Design review of a nanobody against a Regulator of ribonuclease activity B domain-containing protein

The starting design was a nanobody (VHH) that lay across the strands of its target, a Regulator of ribonuclease activity B domain-containing protein, and reached a helix and several loops beside them. All structures and binding changes described here were predicted by computation, and none was checked by experiment. Residues are numbered sequentially along each chain, with no antibody scheme applied.

Target sequence: MILERFLRRRRAEPVPALVDDGTLVVVGSCFDPARADSAVVARMRAAGVAVEAGPFVMRHLVTLPDHDAVAEATRILAADGWAVTVVAADERPLRVRIARQQVLTGLEPARERTRMAGLAQRLGGDAEGYEVLARA

Starting design: QLQLQESGPGLVKPSETLSLTCTVSGGASIKNGTYAGWIRQPPGKGLEWIGHISVAGFAEYNPSLENRVTISVDTSKNQFSLKLSSVTAADTAVYYCARLGEFPYDVDHRGQGTLVTVSS

Backbone model:
């Protein structure tokens, strides 16, 4: 149901559904803000990941100060199909996953990393980095 | 139940490679959505993150060590390893292997640690 709403995001290409059901594995990650996203993708490709074939889940890890900030992030990101989940609700700052299925081609990773950093900062938090998940 | 045990030489000569293995026991392996990692504590200093690796083999390293460090995983043996090349006395530390939580740098389980001394 929710994944069908992704068809509004781009309309440029169909992307097969990929569900985070606990079976996905991390095939790439970046927690170094100085590292270029193209270098992360190149390392994934060198390790045998079929980066052009997809699909992948991109999962951004952010911290936000409170549940009001989480609610605002959720509202802003819902239009583009991002799922926002609090990982550890009994600590501050709140640890939050922001995830969706996407392709890794073009400038998509860099645009989304920049957007997440800006959004987190505006809401009083920080962007910690991202993970790329695929079928095992 | 989950146990992590470091093993490897406690004395390494300068310029050589420090090599450690972490064996995971207690029925659990490195799981999807978690990381296996290495941290160290030099004498009189705080903990320093060395790097981590996913079950699929994707590793990230502390930028200050990145050109000298390799972490690898062998899922068939429930082991992961650390190699740190070109060591100096500054690499003397207690080395811990760890299973990391959902956010990297969150240590979920840690071994008891093993002292590695770099000395002539």
């Amino acid at each position: 149901m929710i994944l069908e709403r992704f068809l509004r995001r781009r309309r440029a290409e169909p992307v097969p559904a990929l569900v985070d059901d606990g079976t996905l594995v991390v095939v790439g990650s970046c927690f170094d803000p100085a590292r270029a996203d193209s270098a992360v993708v190149a390392r994934m490709r060198a390790a045998g990941v079929a980066v052009e074939a997809g699909p992948f889940v991109m999962r951004h890890l952010v911290t936000l100060p409170d549940h009001d900030a989480v609610a605002e992030a959720t509202r802003i990101l819902a239009a583009d199909g991002w799922a926002v989940t609090v990982v550890a609700a009994d600590e501050r700052p709140l640890r939050v996953r922001i995830a969706r299925q996407q392709v890794l081609t073009g400038l998509e990773p860099a645009r989304e990393r920049t957007r997440m950093a800006g959004l987190a900062q505006r809401l009083g938090g920080d962007a910690e980095g991202y993970e790329v998940l695929a079928r095992a | 139940q989950l146990q992590l045990q470091e093993s490897g030489p406690g004395l390494v000569k300068p310029s050589e490679t420090l090599s450690l293995t972490c064996t995971v026991s207690g029925g659990a392996s490195i799981k999807n959505g978690t990381y296996a990692g290495w941290i160290r504590q030099p004498p009189g200093k705080g903990l320093e993150w060395i790097g981590h690796i996913s079950v699929a083999g994707f590793a990230e390293y502390n930028p200050s060590l990145e050109n000298r460090v390799t972490i690898s995983v062998d899922t068939s043996k429930n082991q992961f390893s650390l190699k740190l090349s070109s060591v100096t006395a500054a690499d003397t530390a207690v080395y811990y292997c760890a299973r990391l939580g959902e956010f990297p740098y969150d240590v979920d389980h840690r071994g008891q640690g093993t002292l590695v001394t770099v000395s002539s």

The binder's CDR1 and CDR2 followed the target from T23 to F31, with binder F58 lying between the V27 to S29 strand and the helix carrying R43 and M44. In CDR3, F103 rested against target L61, V62 and R95, while E102 and D106 formed salt bridges with target R97 and R95, respectively. Each mutant was made from and compared with the best design so far, called the parent.

E102D, in CDR3, was predicted to leave the binder sticking about as tightly as before. The shorter aspartate stopped packing against target R97 but kept the salt bridge to it and the contact with target V87, suggesting that glutamate's extra length was dispensable. The parent stayed unchanged.

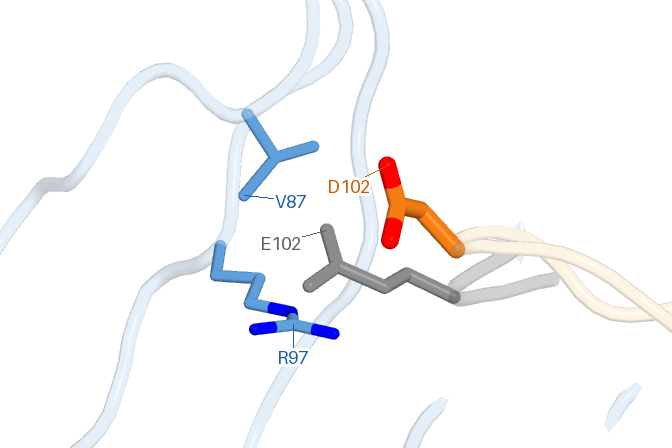
E102D beside target V87 and R97, with the old side chain in gray, the new one in orange and target residues in blue. Throughout, dashed lines are the polar contacts of just the one model drawn; the discussion ignores those that don't recur across predictions.

With N32Q, in CDR1, modelled engagement of the target persisted essentially unchanged. Asparagine had hydrogen-bonded to the backbone of target T23 and touched L24 and V25, whereas glutamine simply lay against T23 and V25. The hydrogen bond apparently mattered little, or the new packing offset its loss. The substitution was not kept.

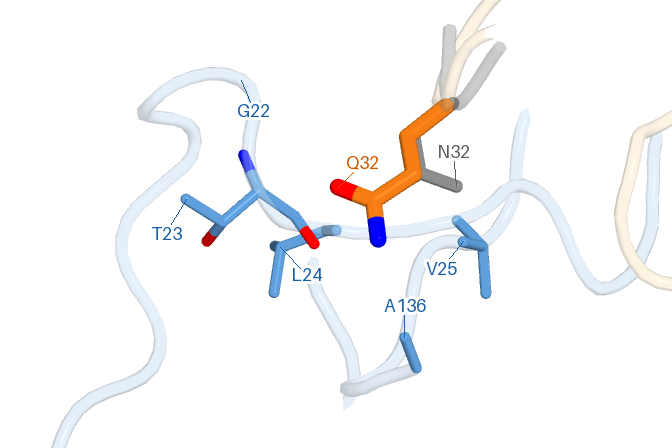
N32Q with target T23, L24 and V25.

The CDR2 mutant A59P was classed as lowering predicted affinity and was dropped. Proline kept the backbone hydrogen bond to target R43. Elsewhere, binder E60 stopped packing against target S29, and binder E102 gained a backbone hydrogen bond to target R97. These changes gave no clear explanation, though proline's rigid ring may have strained the backbone.

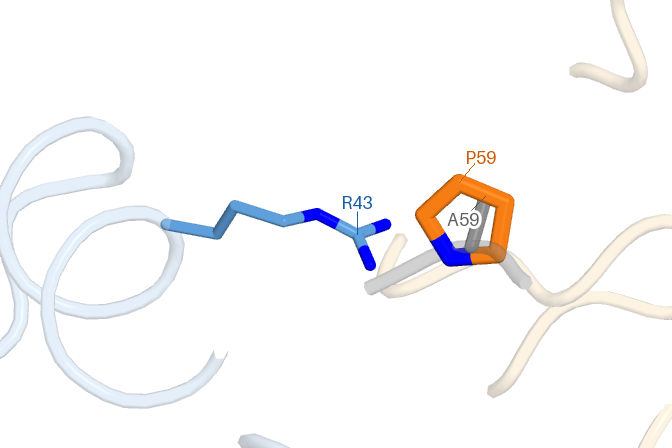
A59P next to target R43.

F58Y was predicted to make the binder stick less tightly, so the parent was retained. Tyrosine touched the same target residues as phenylalanine, V27, G28, S29, R43 and M44, while binder N32 lost contact with target V25. The added hydroxyl found no hydrogen-bond partner on the target and may have been costly to bury.

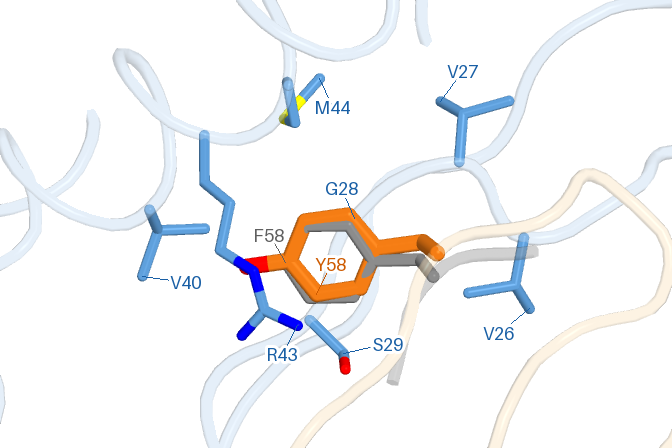
F58Y among target V27, G28, S29, R43 and M44.

With F103W, computed engagement of the target intensified. Tryptophan kept the contacts with target L61, V62 and R95 and extended to V87 and V96, so the larger ring plausibly covered these strands more fully. The backbone of binder G33 also gained hydrogen bonds to the target's L24 backbone and R59, and that of binder E102 to target R97. Binder F58 lost target M44, and binder E60 lost its bond to the target's F31 backbone. This mutant became the parent.

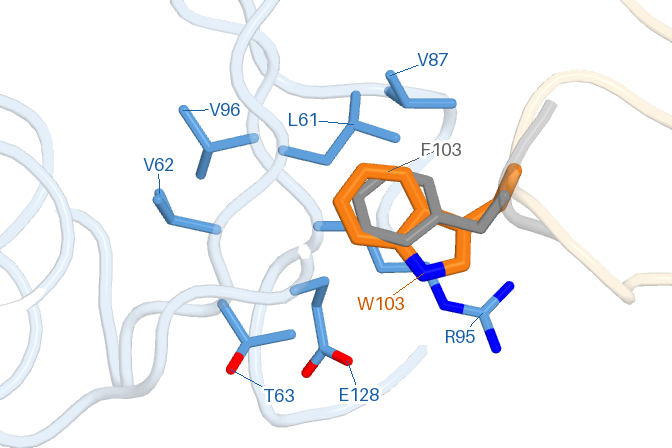
F103W with target L61, V62, V87, R95 and V96.

The CDR1 mutant T34I was rated as sharply lowering predicted affinity and was discarded. Threonine had only grazed target V26, and isoleucine made no lasting contact. Next to it, binder G33 lost its hydrogen bonds and binder N32 lost target V25, although gains elsewhere included a bond from binder Y105 to target E131. Direct contacts did not explain so large a drop; threonine may have supported the loop's shape.

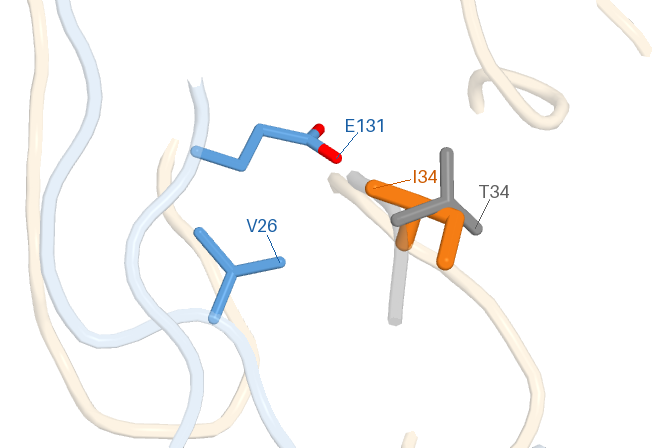
T34I near target V26 and E131.

Put simply, E60S made the modelled binder stick far less tightly, and it was not kept. Glutamate had hydrogen-bonded to target S29, which serine scarcely reached. The pose shifted, binder G33 lost its bonds, and binder Y35 no longer packed against target E131. The long polar side chain seemed to help hold the binder in register.

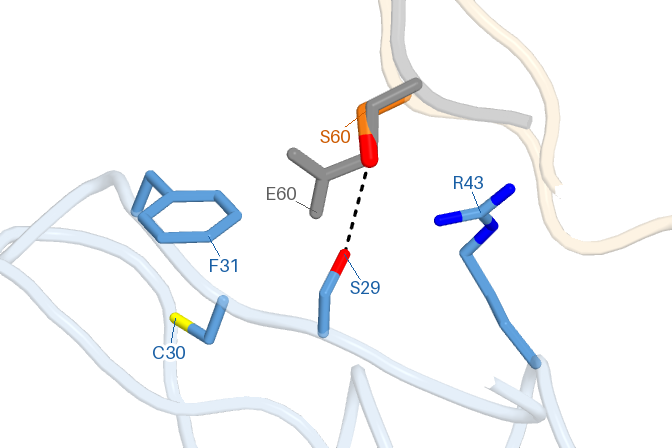
E60S with target S29, C30, F31 and R43.

Predicted engagement by the G33F mutant stayed about level, and the parent stood. Glycine's backbone bonds to target L24 and R59 disappeared, and phenylalanine found no stable contact. Binder N32 and V55 also lost target V25. Renewed contacts of binder F58 with target M44 and binder E60 with the target's F31 backbone may have compensated.

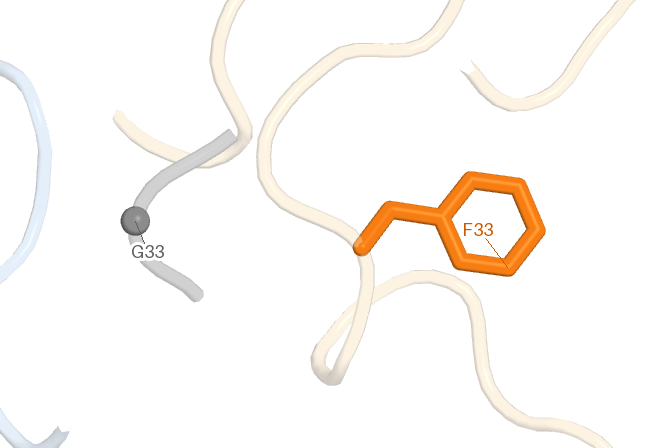
G33F with the old binder laid onto the new pose and no target residue near enough to draw.

Y105L, in CDR3, was classed as affinity-lowering in the predictions and was set aside. Tyrosine had rested against target F31, while leucine held no steady contact. Binder G33 lost its bonds, though binder F58 gained target M44 and binder E60 gained target C30 and F31. This mutant alone could not show whether the lost aromatic contact was responsible.

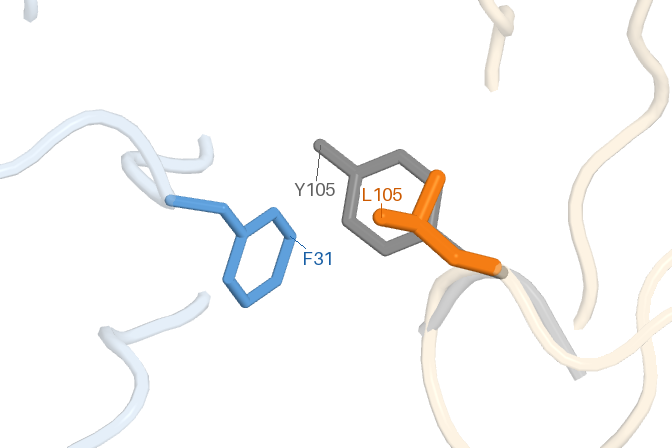
Y105L beside target F31.

F58K was predicted to make the binder stick far less tightly and was rejected. Phenylalanine had lain against target V27, G28, S29 and R43, but the lysine mutant could not be placed reliably on the target. A likely reason was that it removed a flat packing surface while bringing a positive charge close to target R43.

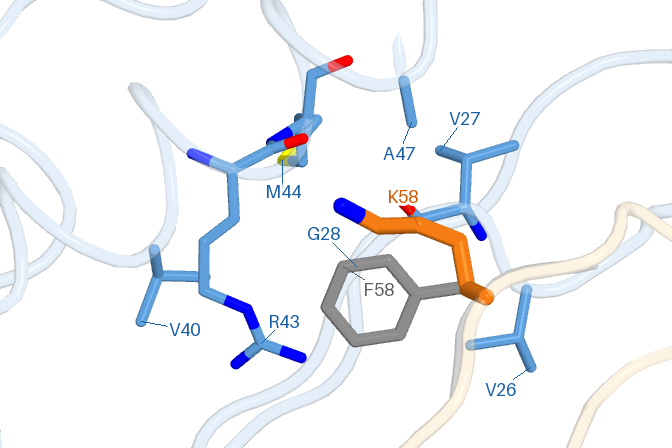
F58K laid onto the parent's pose, with target V27, G28, V40, R43 and M44.

With E60L, modelled engagement waned steeply, and the parent was kept. Leucine traded the hydrogen bond to target S29 for packing against target F31. As with serine, binder G33 lost its bonds and binder Y35 its packing with target E131. New contacts from binder W103 to target F31 and E128 did not rescue it. Together, the substitutions suggested that position 60 needed both reach and a polar, perhaps acidic, tip.

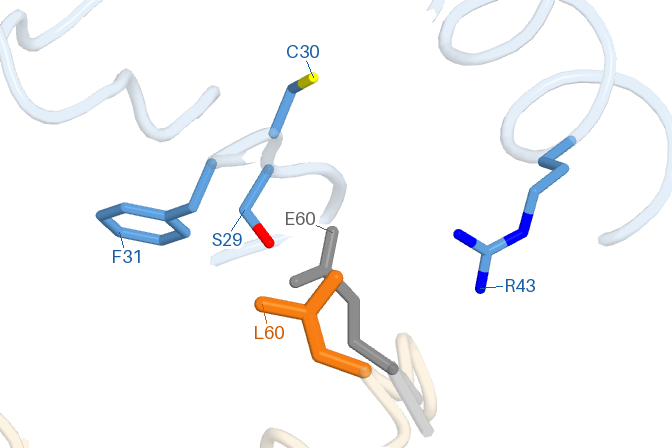
E60L with target S29, C30, F31 and R43.

Mutant D106W was rated as greatly lowering predicted affinity and went no further. The salt bridge with target R95 gave way to a glancing touch, and binder G33 and E102 lost their backbone bonds to the target. Despite gains such as binder P104 packing against target R95, aromatic bulk appeared a poor replacement for the charge pair.

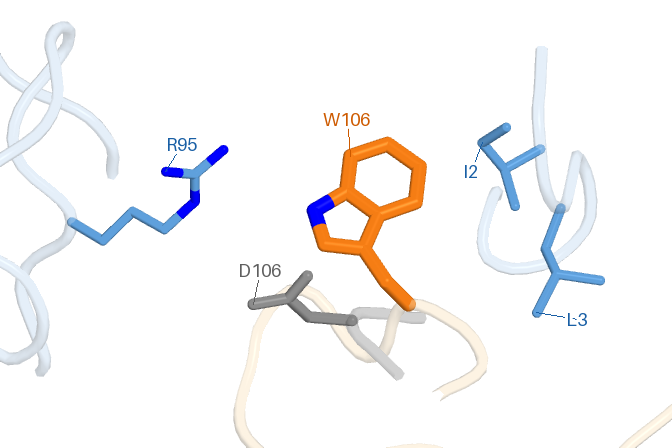
D106W with target I2, L3 and R95.

Y105S was expected to leave the binder sticking much as before, and was not adopted. Serine gave up target F31 and only brushed target R95. Binder A56 moved from target V25 to V27, and binder F58 and E60 regained target M44 and the F31 backbone, respectively. Losing tyrosine's contact was therefore unlikely to explain the leucine result by itself.

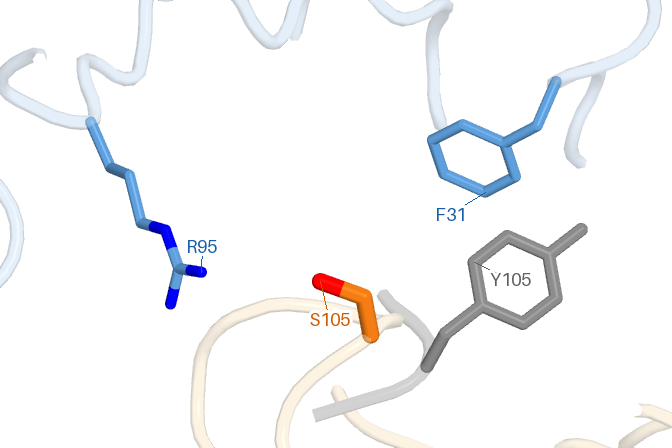
Y105S near target F31 and R95.

Computed engagement by the Y105R mutant persisted about unchanged, leaving the parent in place. Arginine lost target F31 and settled on nothing else. Binder G33 lost its bond to target R59 but kept the one to L24, which had survived with serine and broken with leucine. That difference was weak evidence, since G33F had lost the same bond without evident cost.

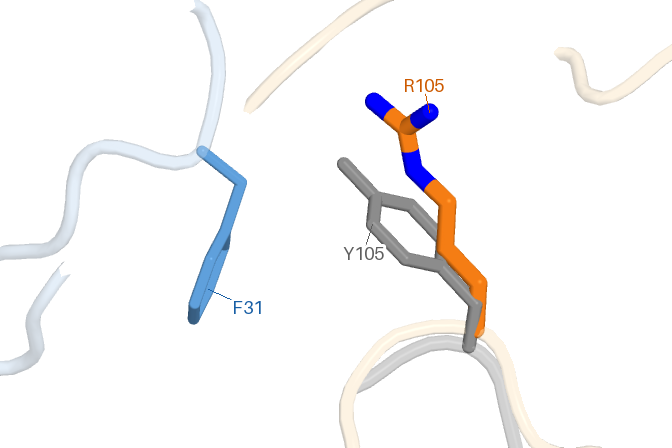
Y105R beside target F31.

Mutant F58W was classed as enhancing predicted affinity. Tryptophan kept target V27, G28, S29 and R43, added V40 and M44 on the helix, and hydrogen-bonded to S29. Binder E102 also gained packing against target R97. The indole probably filled the space between strand and helix better and, unlike tyrosine, found a polar partner. This mutant, which also carried F103W, became the parent.

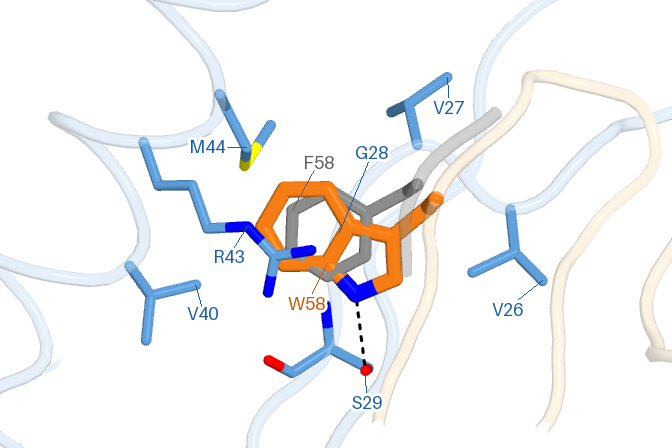
F58W among target V27, G28, S29, V40, R43 and M44.

G33L was predicted to make the binder stick less tightly and was not retained. Leucine made no stable contact, the backbone bonds to target L24 and R59 vanished, and binder E60 lost a salt bridge it had with target R43 in this parent. Glycine's flexibility may have suited the loop, but phenylalanine had been tolerated in the earlier parent, so the cause remained uncertain.

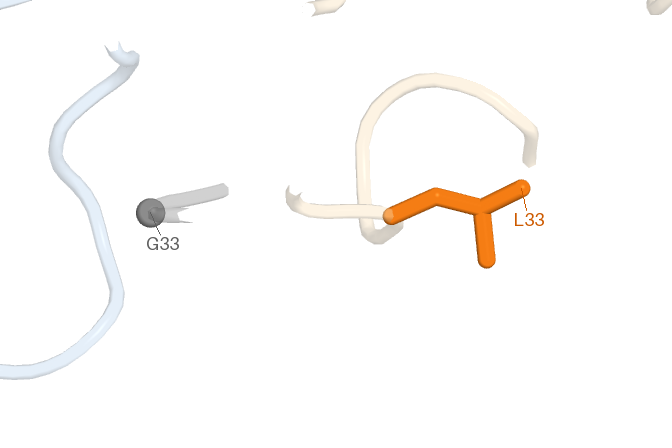
G33L with the old binder laid onto the new pose and no target residue near enough to draw.

The best design overall was F58W+F103W. It was predicted to bind far better than the starting design, and its interface was modelled with confidence.

Final design: QLQLQESGPGLVKPSETLSLTCTVSGGASIKNGTYAGWIRQPPGKGLEWIGHISVAGWAEYNPSLENRVTISVDTSKNQFSLKLSSVTAADTAVYYCARLGEWPYDVDHRGQGTLVTVSS

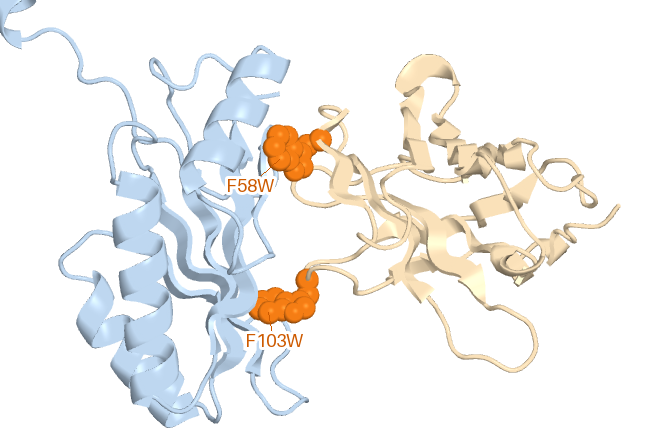
The whole final complex, with the target in pale blue, the binder in pale orange and the F58W+F103W side chains as orange spheres.

For this target, the predictions favored large aromatic side chains at binder positions 58 and 103, each of which improved its parent as a single substitution. W58 spanned the target's V27 to S29 strand and the helix at V40, R43 and M44, while W103 finally lay against target L61, V62, R95, V96 and E128. They also favored acidic side chains facing the target's arginines: E60 for target S29 and R43, D106 for target R95, and either glutamate or aspartate at 102 for target R97.

The predictions argued against lysine or tyrosine at binder position 58, proline at 59, serine or leucine at 60, and tryptophan at 106. In CDR1 they favored keeping T34 despite its slight contact, and glycine was the safest choice at 33. There was more freedom at 32, which accepted glutamine, and at 105, which accepted serine or arginine but fared worse with leucine.